Student: The target is a DUF1659 domain-containing protein from Clostridium.

Target sequence: MEAKKDPKSTSLVIELKSGTNDSGADTFKKKSFSNVKVDAPINNILIVATAIASLLDAPIRNIMLNEVSILSEA

Starting minibinder sequence: SEEIKKEAERLKDILPMLKNFVAQNRKPIKSLKGLLAKFEKRLAELEAKGDPSPMEARAIKALKIVIELLKEEIAKEEAQ

A model of the two together, with the target as the first chain:
């Protein structure tokens, strides 16, 4: 069987420090931004994400992508 | 500057992402002009602070690119 993977959707996820728990460990929240073009160059995504993150009033832990692809028989 | 303009032109895929950000954040950001104002305020804050960390330096570069791209799009829309 020959399989293929086709991009379906991409979301940008910015992970922010939201506080600390009772044990003193940092806690985090995620902000998601949908409808990123699946063929967008990652350098372009990172530029936008960095600019958006600079507006957020919390330390940034990670800038991430959620990527979904369809698997099917080729 | 000229290098910033060149990067903005090569990065036209960025504009749809910025428009989607505005659409998803309508309450605090109502337009591209509103987003531009927020980016310009943040850039001014970072530059006034001085001695940027590596993360702050990346933000300054990114902000300059997206500001130029938003200015060009707003000017284009107002000329129509």
């Amino acid at each position: 069987m020959e399989a293929k993977k086709d991009p379906k959707s991409t979301s940008l996820v910015i992970e922010l420090k939201s506080g600390t728990n009772d044990s003193g460990a940092d806690t985090f929240k995620k902000k998601s931004f949908s409808n990123v073009k699946v063929d967008a160059p990652i350098n372009n995504i990172l530029i936008v994400a960095t600019a958006i993150a600079s507006l957020l009033d919390a330390p940034i832990r990670n800038i991430m992508l959620n990527e979904v692809s369809i698997l099917s028989e080729a | 500057s000229e290098e910033i303009k060149k990067e903005a032109e090569r990065l036209k895929d960025i504009l749809p992402m910025l428009k989607n950000f505005v659409a998803q954040n309508r309450k605090p950001i109502k337009s591209l002009k509103g987003l531009l104002a927020k980016f310009e305020k943040r850039l001014a804050e970072l530059e006034a602070k001085g001695d940027p960390s590596p993360m702050e330096a990346r933000a300054i570069k990114a902000l300059k690119i997206v500001i130029e791209l938003l200015k060009e799009e707003i000017a284009k829309e107002e000329a129509q």

Tutor: Every structure and outcome here reflects a computed prediction of the interface, not a laboratory measurement.

Student: Does the binder's Arg58Ala variant hold on to the target more tightly?

Tutor: Seemingly not; its predicted grip stays similar. Arginine and alanine alike only graze target Thr50 from helix 3, so the long, charged side chain appears to contribute little. The starting design remains the parent sequence.

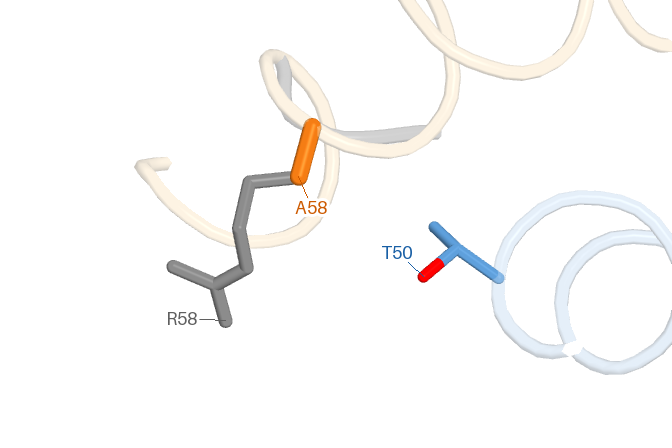
Arg58Ala beside target Thr50, with the old side chain gray, the new one orange and target residues blue. The close-ups each come from a single predicted structure, whose polar contacts are dashed; some don't hold up in repeat predictions, and the text doesn't count them.

Student: What's the binding verdict on Phe39Arg?

Tutor: Unfavorable: much weaker predicted binding. In helix 2, phenylalanine rests against target Ala51 and Leu55. Arginine instead makes a hydrogen bond to the target's Ser54 backbone and a salt bridge with its Asp57. The pose shifts, and binder Arg42 loses its own bond to that backbone. The new polar contacts apparently cannot replace the hydrophobic packing.

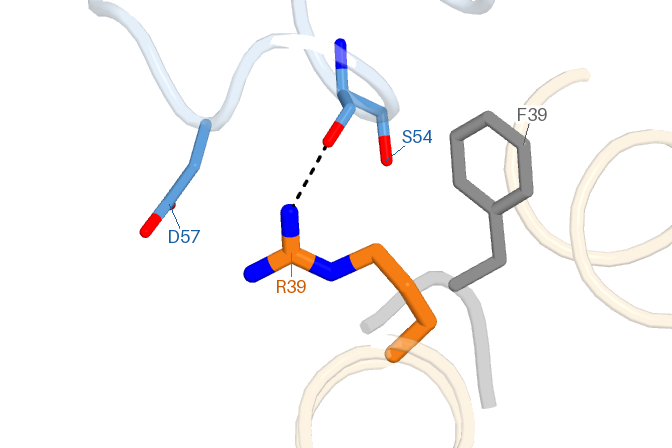
Phe39Arg near target Ser54 and Asp57, with the old binder laid onto the new pose.

Student: How's binding affected by Ile14Glu?

Tutor: Positively, in the prediction. Isoleucine in helix 1 lies against target Asn44, Ile47 and Val48. Glutamate meets target Ala40 and Asn44, hydrogen-bonding to the latter, while binder Leu11 picks up target Val48. A carboxylate plausibly suits the asparagine's amide, with a neighbor covering the hydrophobic surface. This variant becomes the parent sequence.

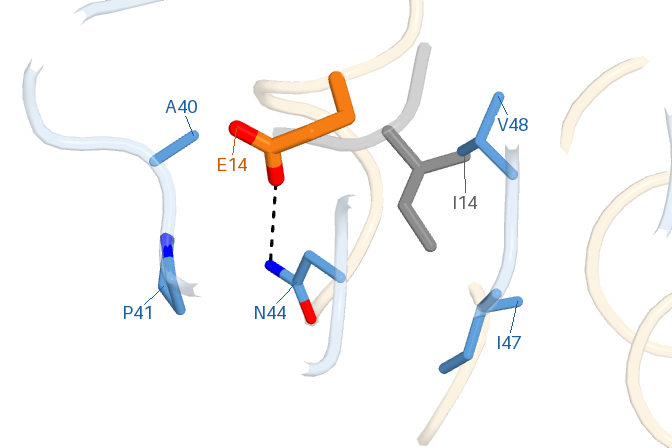
Ile14Glu among target Ala40, Asn44, Ile47 and Val48.

Student: Would you expect Asn20Arg/Leu35Met to destabilize the complex?

Tutor: Yes, it is predicted to be less stable. At position 20 in helix 1, the hydrogen bond moves from the backbone of target Ser34 to that of Asn35. In helix 2, methionine gives up leucine's faint touch on target Leu55. Binder Phe21 and Gln24 gain contacts, but Leu11 loses target Val48 and Glu14 loses target Ala40. Neither substitution can be blamed alone.

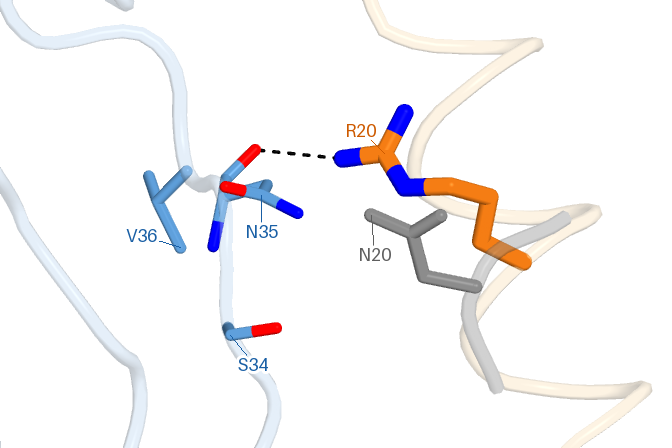
Asn20Arg beside target Ser34, Asn35 and Val36.

Student: Would Glu14Val/Val66His help or hurt the interaction?

Tutor: Hurt, and badly, according to the model. Valine at 14 touches target Asn44 and Val48 but lacks glutamate's hydrogen bond. In helix 3, Val66 meets target Ala51, whereas histidine also reaches Ile47 and Val48, and binder Leu63 and Ile65 lose contacts. The missing bond or a polar ring crowding a hydrophobic patch could be responsible, or both.

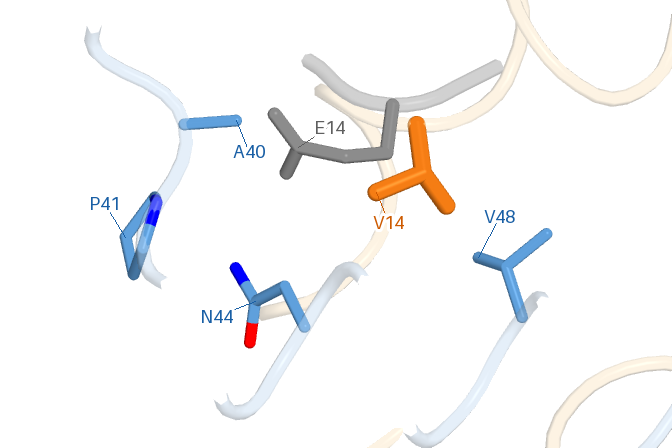
Glu14Val near target Ala40, Asn44 and Val48.

Student: Predict the consequence of Ala59Gln for target engagement.

Tutor: Probably no change. Alanine in helix 3 just brushes target Thr50 and Ser54, and the longer glutamine settles against both. That fuller contact brings no predicted advantage, so the parent sequence keeps alanine.

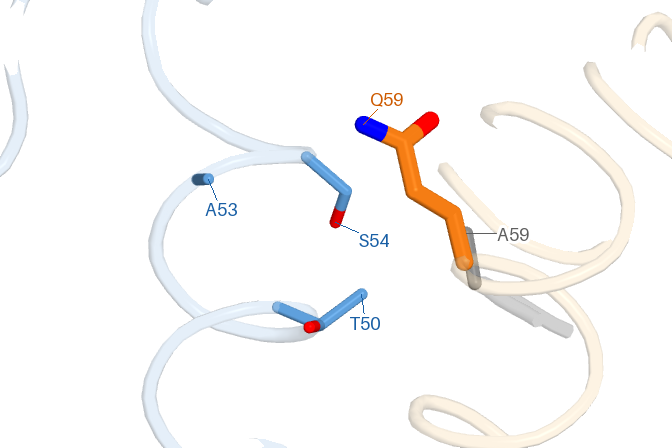
Ala59Gln facing target Thr50, Ala53 and Ser54.

Student: Does the Asn20Glu/Lys38Ala variant hold on more tightly?

Tutor: Seemingly yes; the modeled grip tightens. Where Asn20 bonds only to the target's Ser34 backbone, glutamate hydrogen-bonds to the backbones and side chains of Ser34 and Asn35 and lies against Phe33 and Asn35. In helix 2, Ala38 retains lysine's contact with target Leu55. Binder Asp13 also gains a salt bridge to target Lys37, and binder Phe21 reaches target Leu56. The hydrogen-bond network is an attractive explanation, though neither substitution is tested alone. Both join Glu14 in the parent sequence.

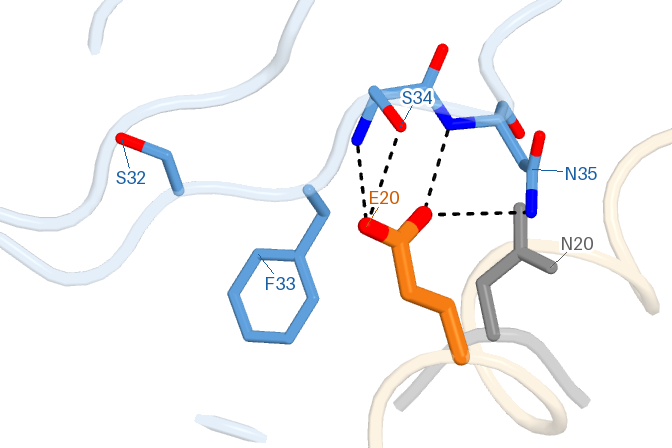
Asn20Glu alongside target Phe33, Ser34 and Asn35.

Student: What's the verdict on Phe21Ala?

Tutor: Unfavorable: weaker predicted binding. From helix 1, the ring spans target Phe33, Ile52, Leu55 and Leu56. Alanine reaches only Ile52, and binder Leu18 and Ala62 lose contacts too. A methyl group is probably too small to fill this hydrophobic site.

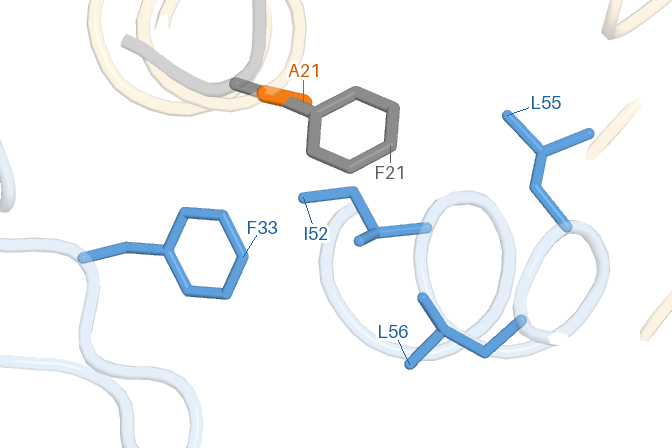
Phe21Ala among target Phe33, Ile52, Leu55 and Leu56.

Student: How's binding affected by Leu63Arg?

Tutor: Very negatively, the prediction says. Arginine in helix 3 keeps leucine's contact with target Ala51 and adds a hydrogen bond to Ser54. However, binder Glu14, Arg42 and Ala62 lose their packing against target Ala40, Ser54 and Thr50, respectively. Fitting a long, charged side chain here may disturb more than the new bond repays.

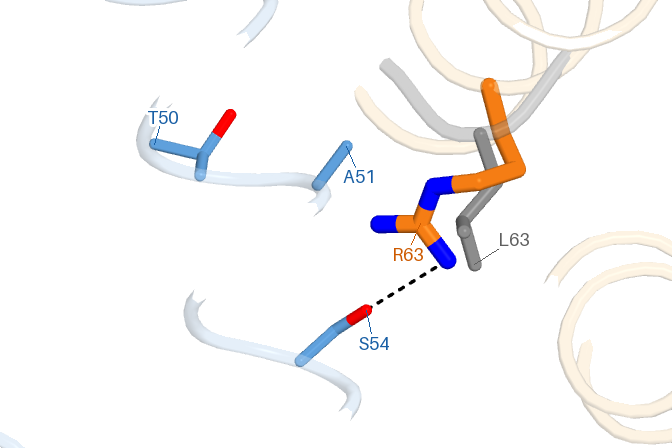
Leu63Arg near target Thr50, Ala51 and Ser54.

Student: Would you expect Glu14Ala/Ala59Glu to destabilize the complex?

Tutor: Yes, a less stable complex is expected. Ala14 touches target Val48 but gives up Ala40 and Asn44, including the hydrogen bond. Glu59 leans on target Ser54, which alanine only skims, and binder Glu20 loses its bond to the side chain of target Asn35. I suspect the lost hydrogen bonds, but the new charge at 59 may also matter.

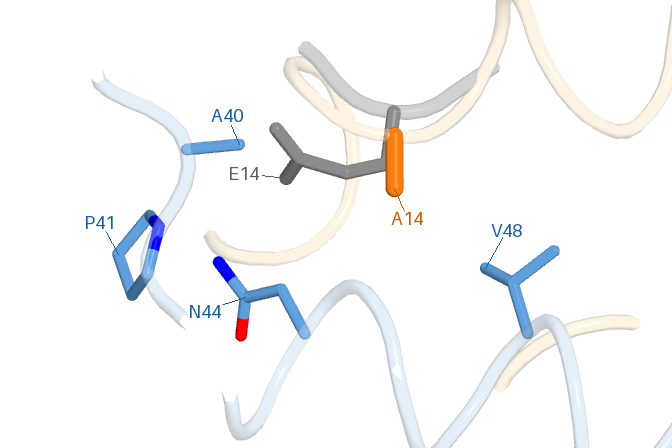
Glu14Ala beside target Ala40, Asn44 and Val48.

Student: Would Phe39Val help or hurt?

Tutor: Neither, really, in the prediction. Valine keeps target Leu55 and lets go of Ala51, which binder Ala62 also loses. Set beside arginine's result, this suggests that hydrophobic character matters more at 39 than an aromatic ring. The parent sequence retains phenylalanine.

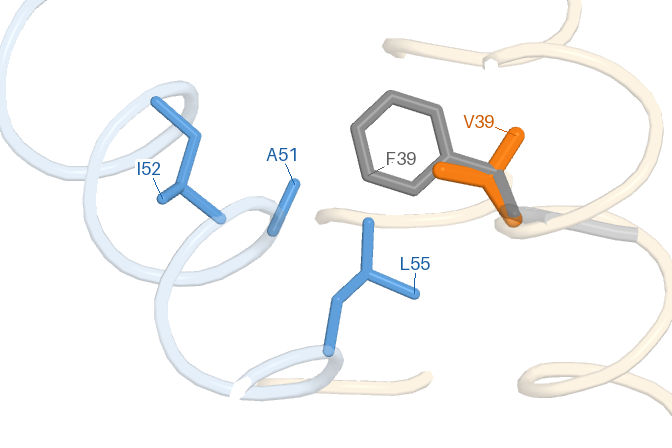
Phe39Val facing target Ala51, Ile52 and Leu55.

Student: What do you predict Phe21Ile does to target engagement?

Tutor: It is predicted to weaken it. Isoleucine preserves contact with target Phe33 and Ile52 but misses Leu55 and Leu56, and binder Leu18 loses target Ile52. As with alanine, being hydrophobic seems insufficient: this position apparently needs the ring's reach or shape.

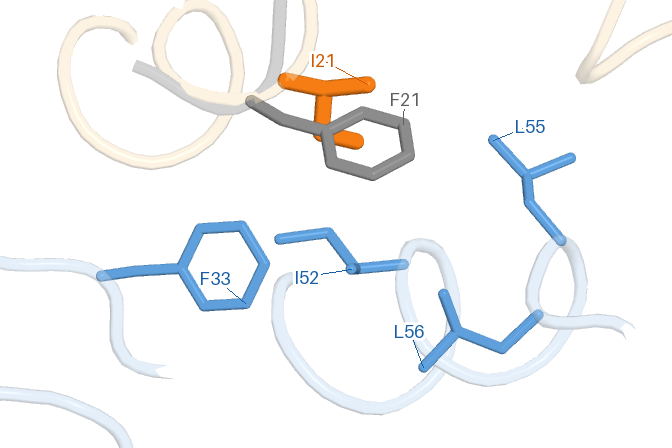
Phe21Ile among target Phe33, Ile52, Leu55 and Leu56.

Student: Does Arg10Asp/Asp13Tyr give a tighter hold?

Tutor: Seemingly not; the predicted grip loosens. Both sit in helix 1. Position 10 bonds to target Asn44 through its own backbone, so that bond survives. Tyr13 still lies against target Lys37 but cannot form aspartate's salt bridge, and binder Ala62 loses target Ala51. The missing charge pair is a plausible cause, though the charge reversal at 10 could contribute.

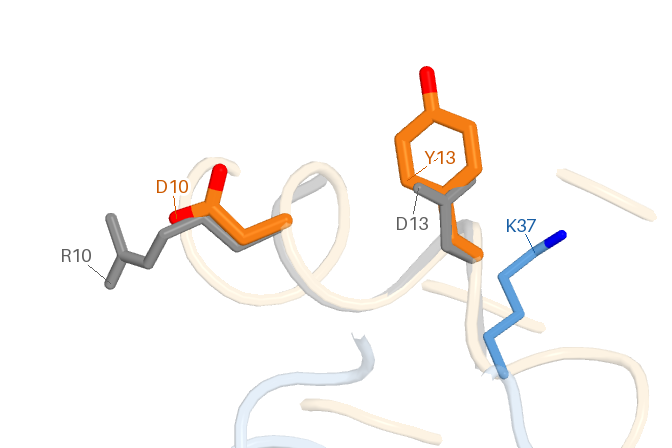
Arg10Asp/Asp13Tyr with target Lys37.

Student: What's the binding verdict on Gln24Met/Phe39His?

Tutor: Unfavorable: far weaker computed binding. Methionine in helix 1 stays against target Phe33 but drops glutamine's hydrogen bond to the target's Ser32 backbone. His39 keeps target Leu55 and loses Ala51, while binder Phe21 slips off that same leucine. Valine at 39 also loses target Ala51 without evident cost, so histidine's polarity or the missing bond at 24 seems a likelier cause.

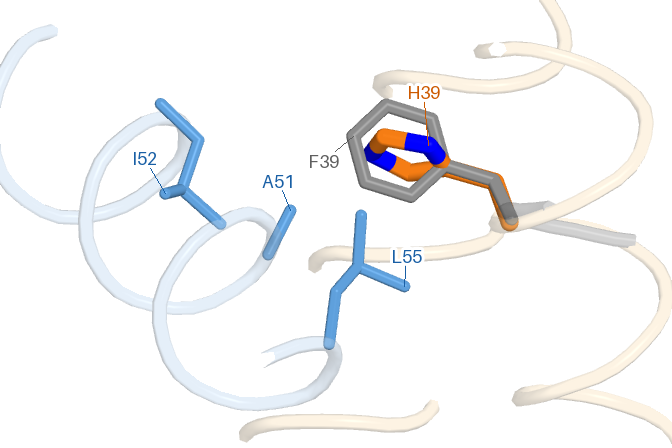
Phe39His near target Ala51, Ile52 and Leu55.

Student: How's binding affected by Arg10Glu/Glu14Ala?

Tutor: Negatively, with a large predicted drop. Position 10 again keeps its backbone bond to target Asn44. Ala14 touches target Asn44 and Val48 but loses Ala40 and the hydrogen bond, and binder Glu20 loses a bond to target Asn35. Added hydrophobic contacts elsewhere do not rescue it. Both variants with an acid at 10 fare poorly, but each has another substitution, and that position's contacts offer no explanation.

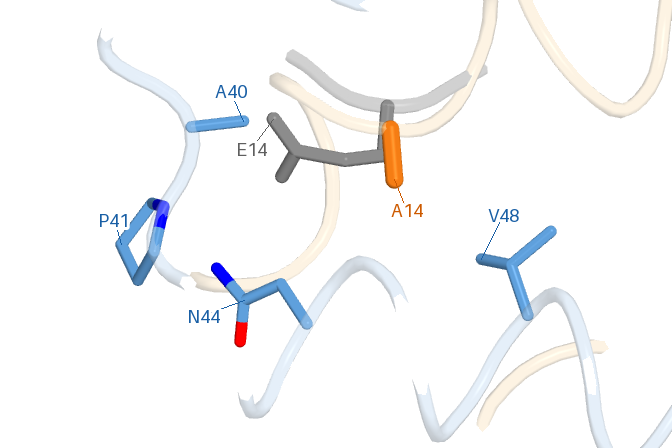
Glu14Ala near target Ala40, Pro41, Asn44 and Val48.

Student: Would you expect Glu14Arg/Glu20Arg to destabilize the complex?

Tutor: Yes, the model suggests severe destabilization. Arg14 stretches across target Lys37, Asn44, Ile45 and Val48 without glutamate's hydrogen bond. Arg20 keeps the bonds to the backbones of target Ser34 and Asn35 but loses those to their side chains. The salt bridge from binder Asp13 to target Lys37 also disappears. Positive charge near that lysine may be unwelcome, although the two substitutions' effects cannot be separated.

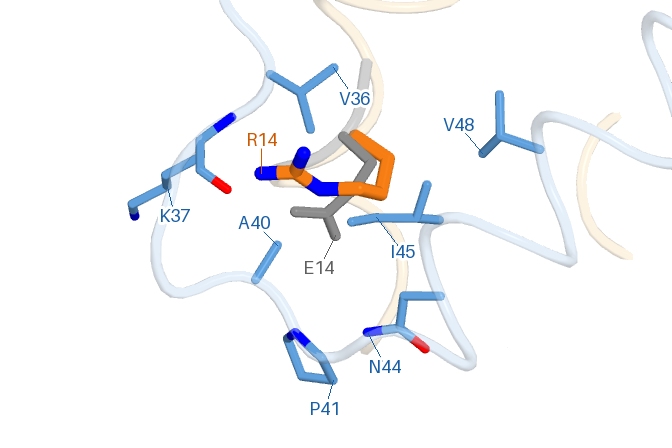
Glu14Arg among target Lys37, Asn44, Ile45 and Val48.

Student: Would Leu11Tyr help or hurt the interaction?

Tutor: Neither, as far as the prediction goes. Leucine in helix 1 meets target Asn44, Ile47 and Val48, and tyrosine keeps the first two. Binder Glu14 and Val66 pick up target Val48, which may compensate, though Glu14 leaves target Ala40. The parent sequence is unchanged.

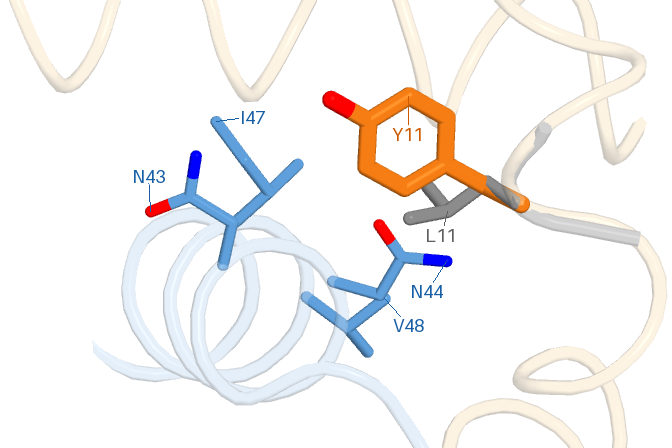
Leu11Tyr beside target Asn44, Ile47 and Val48.

Student: Which design comes out best overall?

Tutor: Ile14Glu/Asn20Glu/Lys38Ala. It is predicted to bind better than the starting design, and its interface is modeled with confidence.

Final sequence: SEEIKKEAERLKDELPMLKEFVAQNRKPIKSLKGLLAAFEKRLAELEAKGDPSPMEARAIKALKIVIELLKEEIAKEEAQ

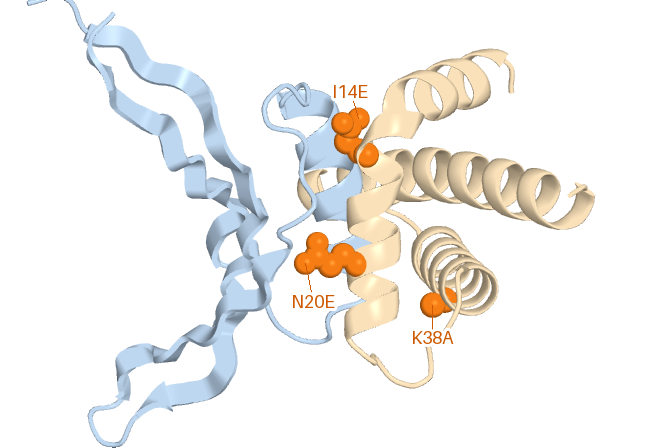
The whole final complex, with the target pale blue, the binder pale orange and the Ile14Glu/Asn20Glu/Lys38Ala side chains as orange spheres.

Student: So what does this target want from a binder?

Tutor: The predictions favor hydrophobic packing bordered by well-placed polar groups on helix 1. Glutamate at 14, bonding to target Asn44, has the clearest support because it improves the design on its own. Glutamate at 20 engages the target's Ser34 and Asn35 loop, though it shares its credit with Ala38. Binder Asp13, paired with target Lys37, and binder Gln24, bonded to the target's Ser32 backbone, look worth keeping, on the evidence of double substitutions.

For the hydrophobic part, the predictions favor phenylalanine at 21, spanning target Phe33, Ile52, Leu55 and Leu56. Binder position 39 accepts phenylalanine or valine against target Leu55, while binder Leu63 and Val66 cover target Ala51. There is some freedom at binder positions 11, 58 and 59, which tolerate tyrosine, alanine and glutamine, respectively.

They argue against smaller side chains at 21 and arginine at 39 or 63. Less directly, paired substitutions caution against histidine at 39 or 66, arginine at 14 or 20, and acids at 10. A new hydrogen bond or salt bridge seems a poor bargain when it unsettles the packing around the target's Ala51 and Leu55.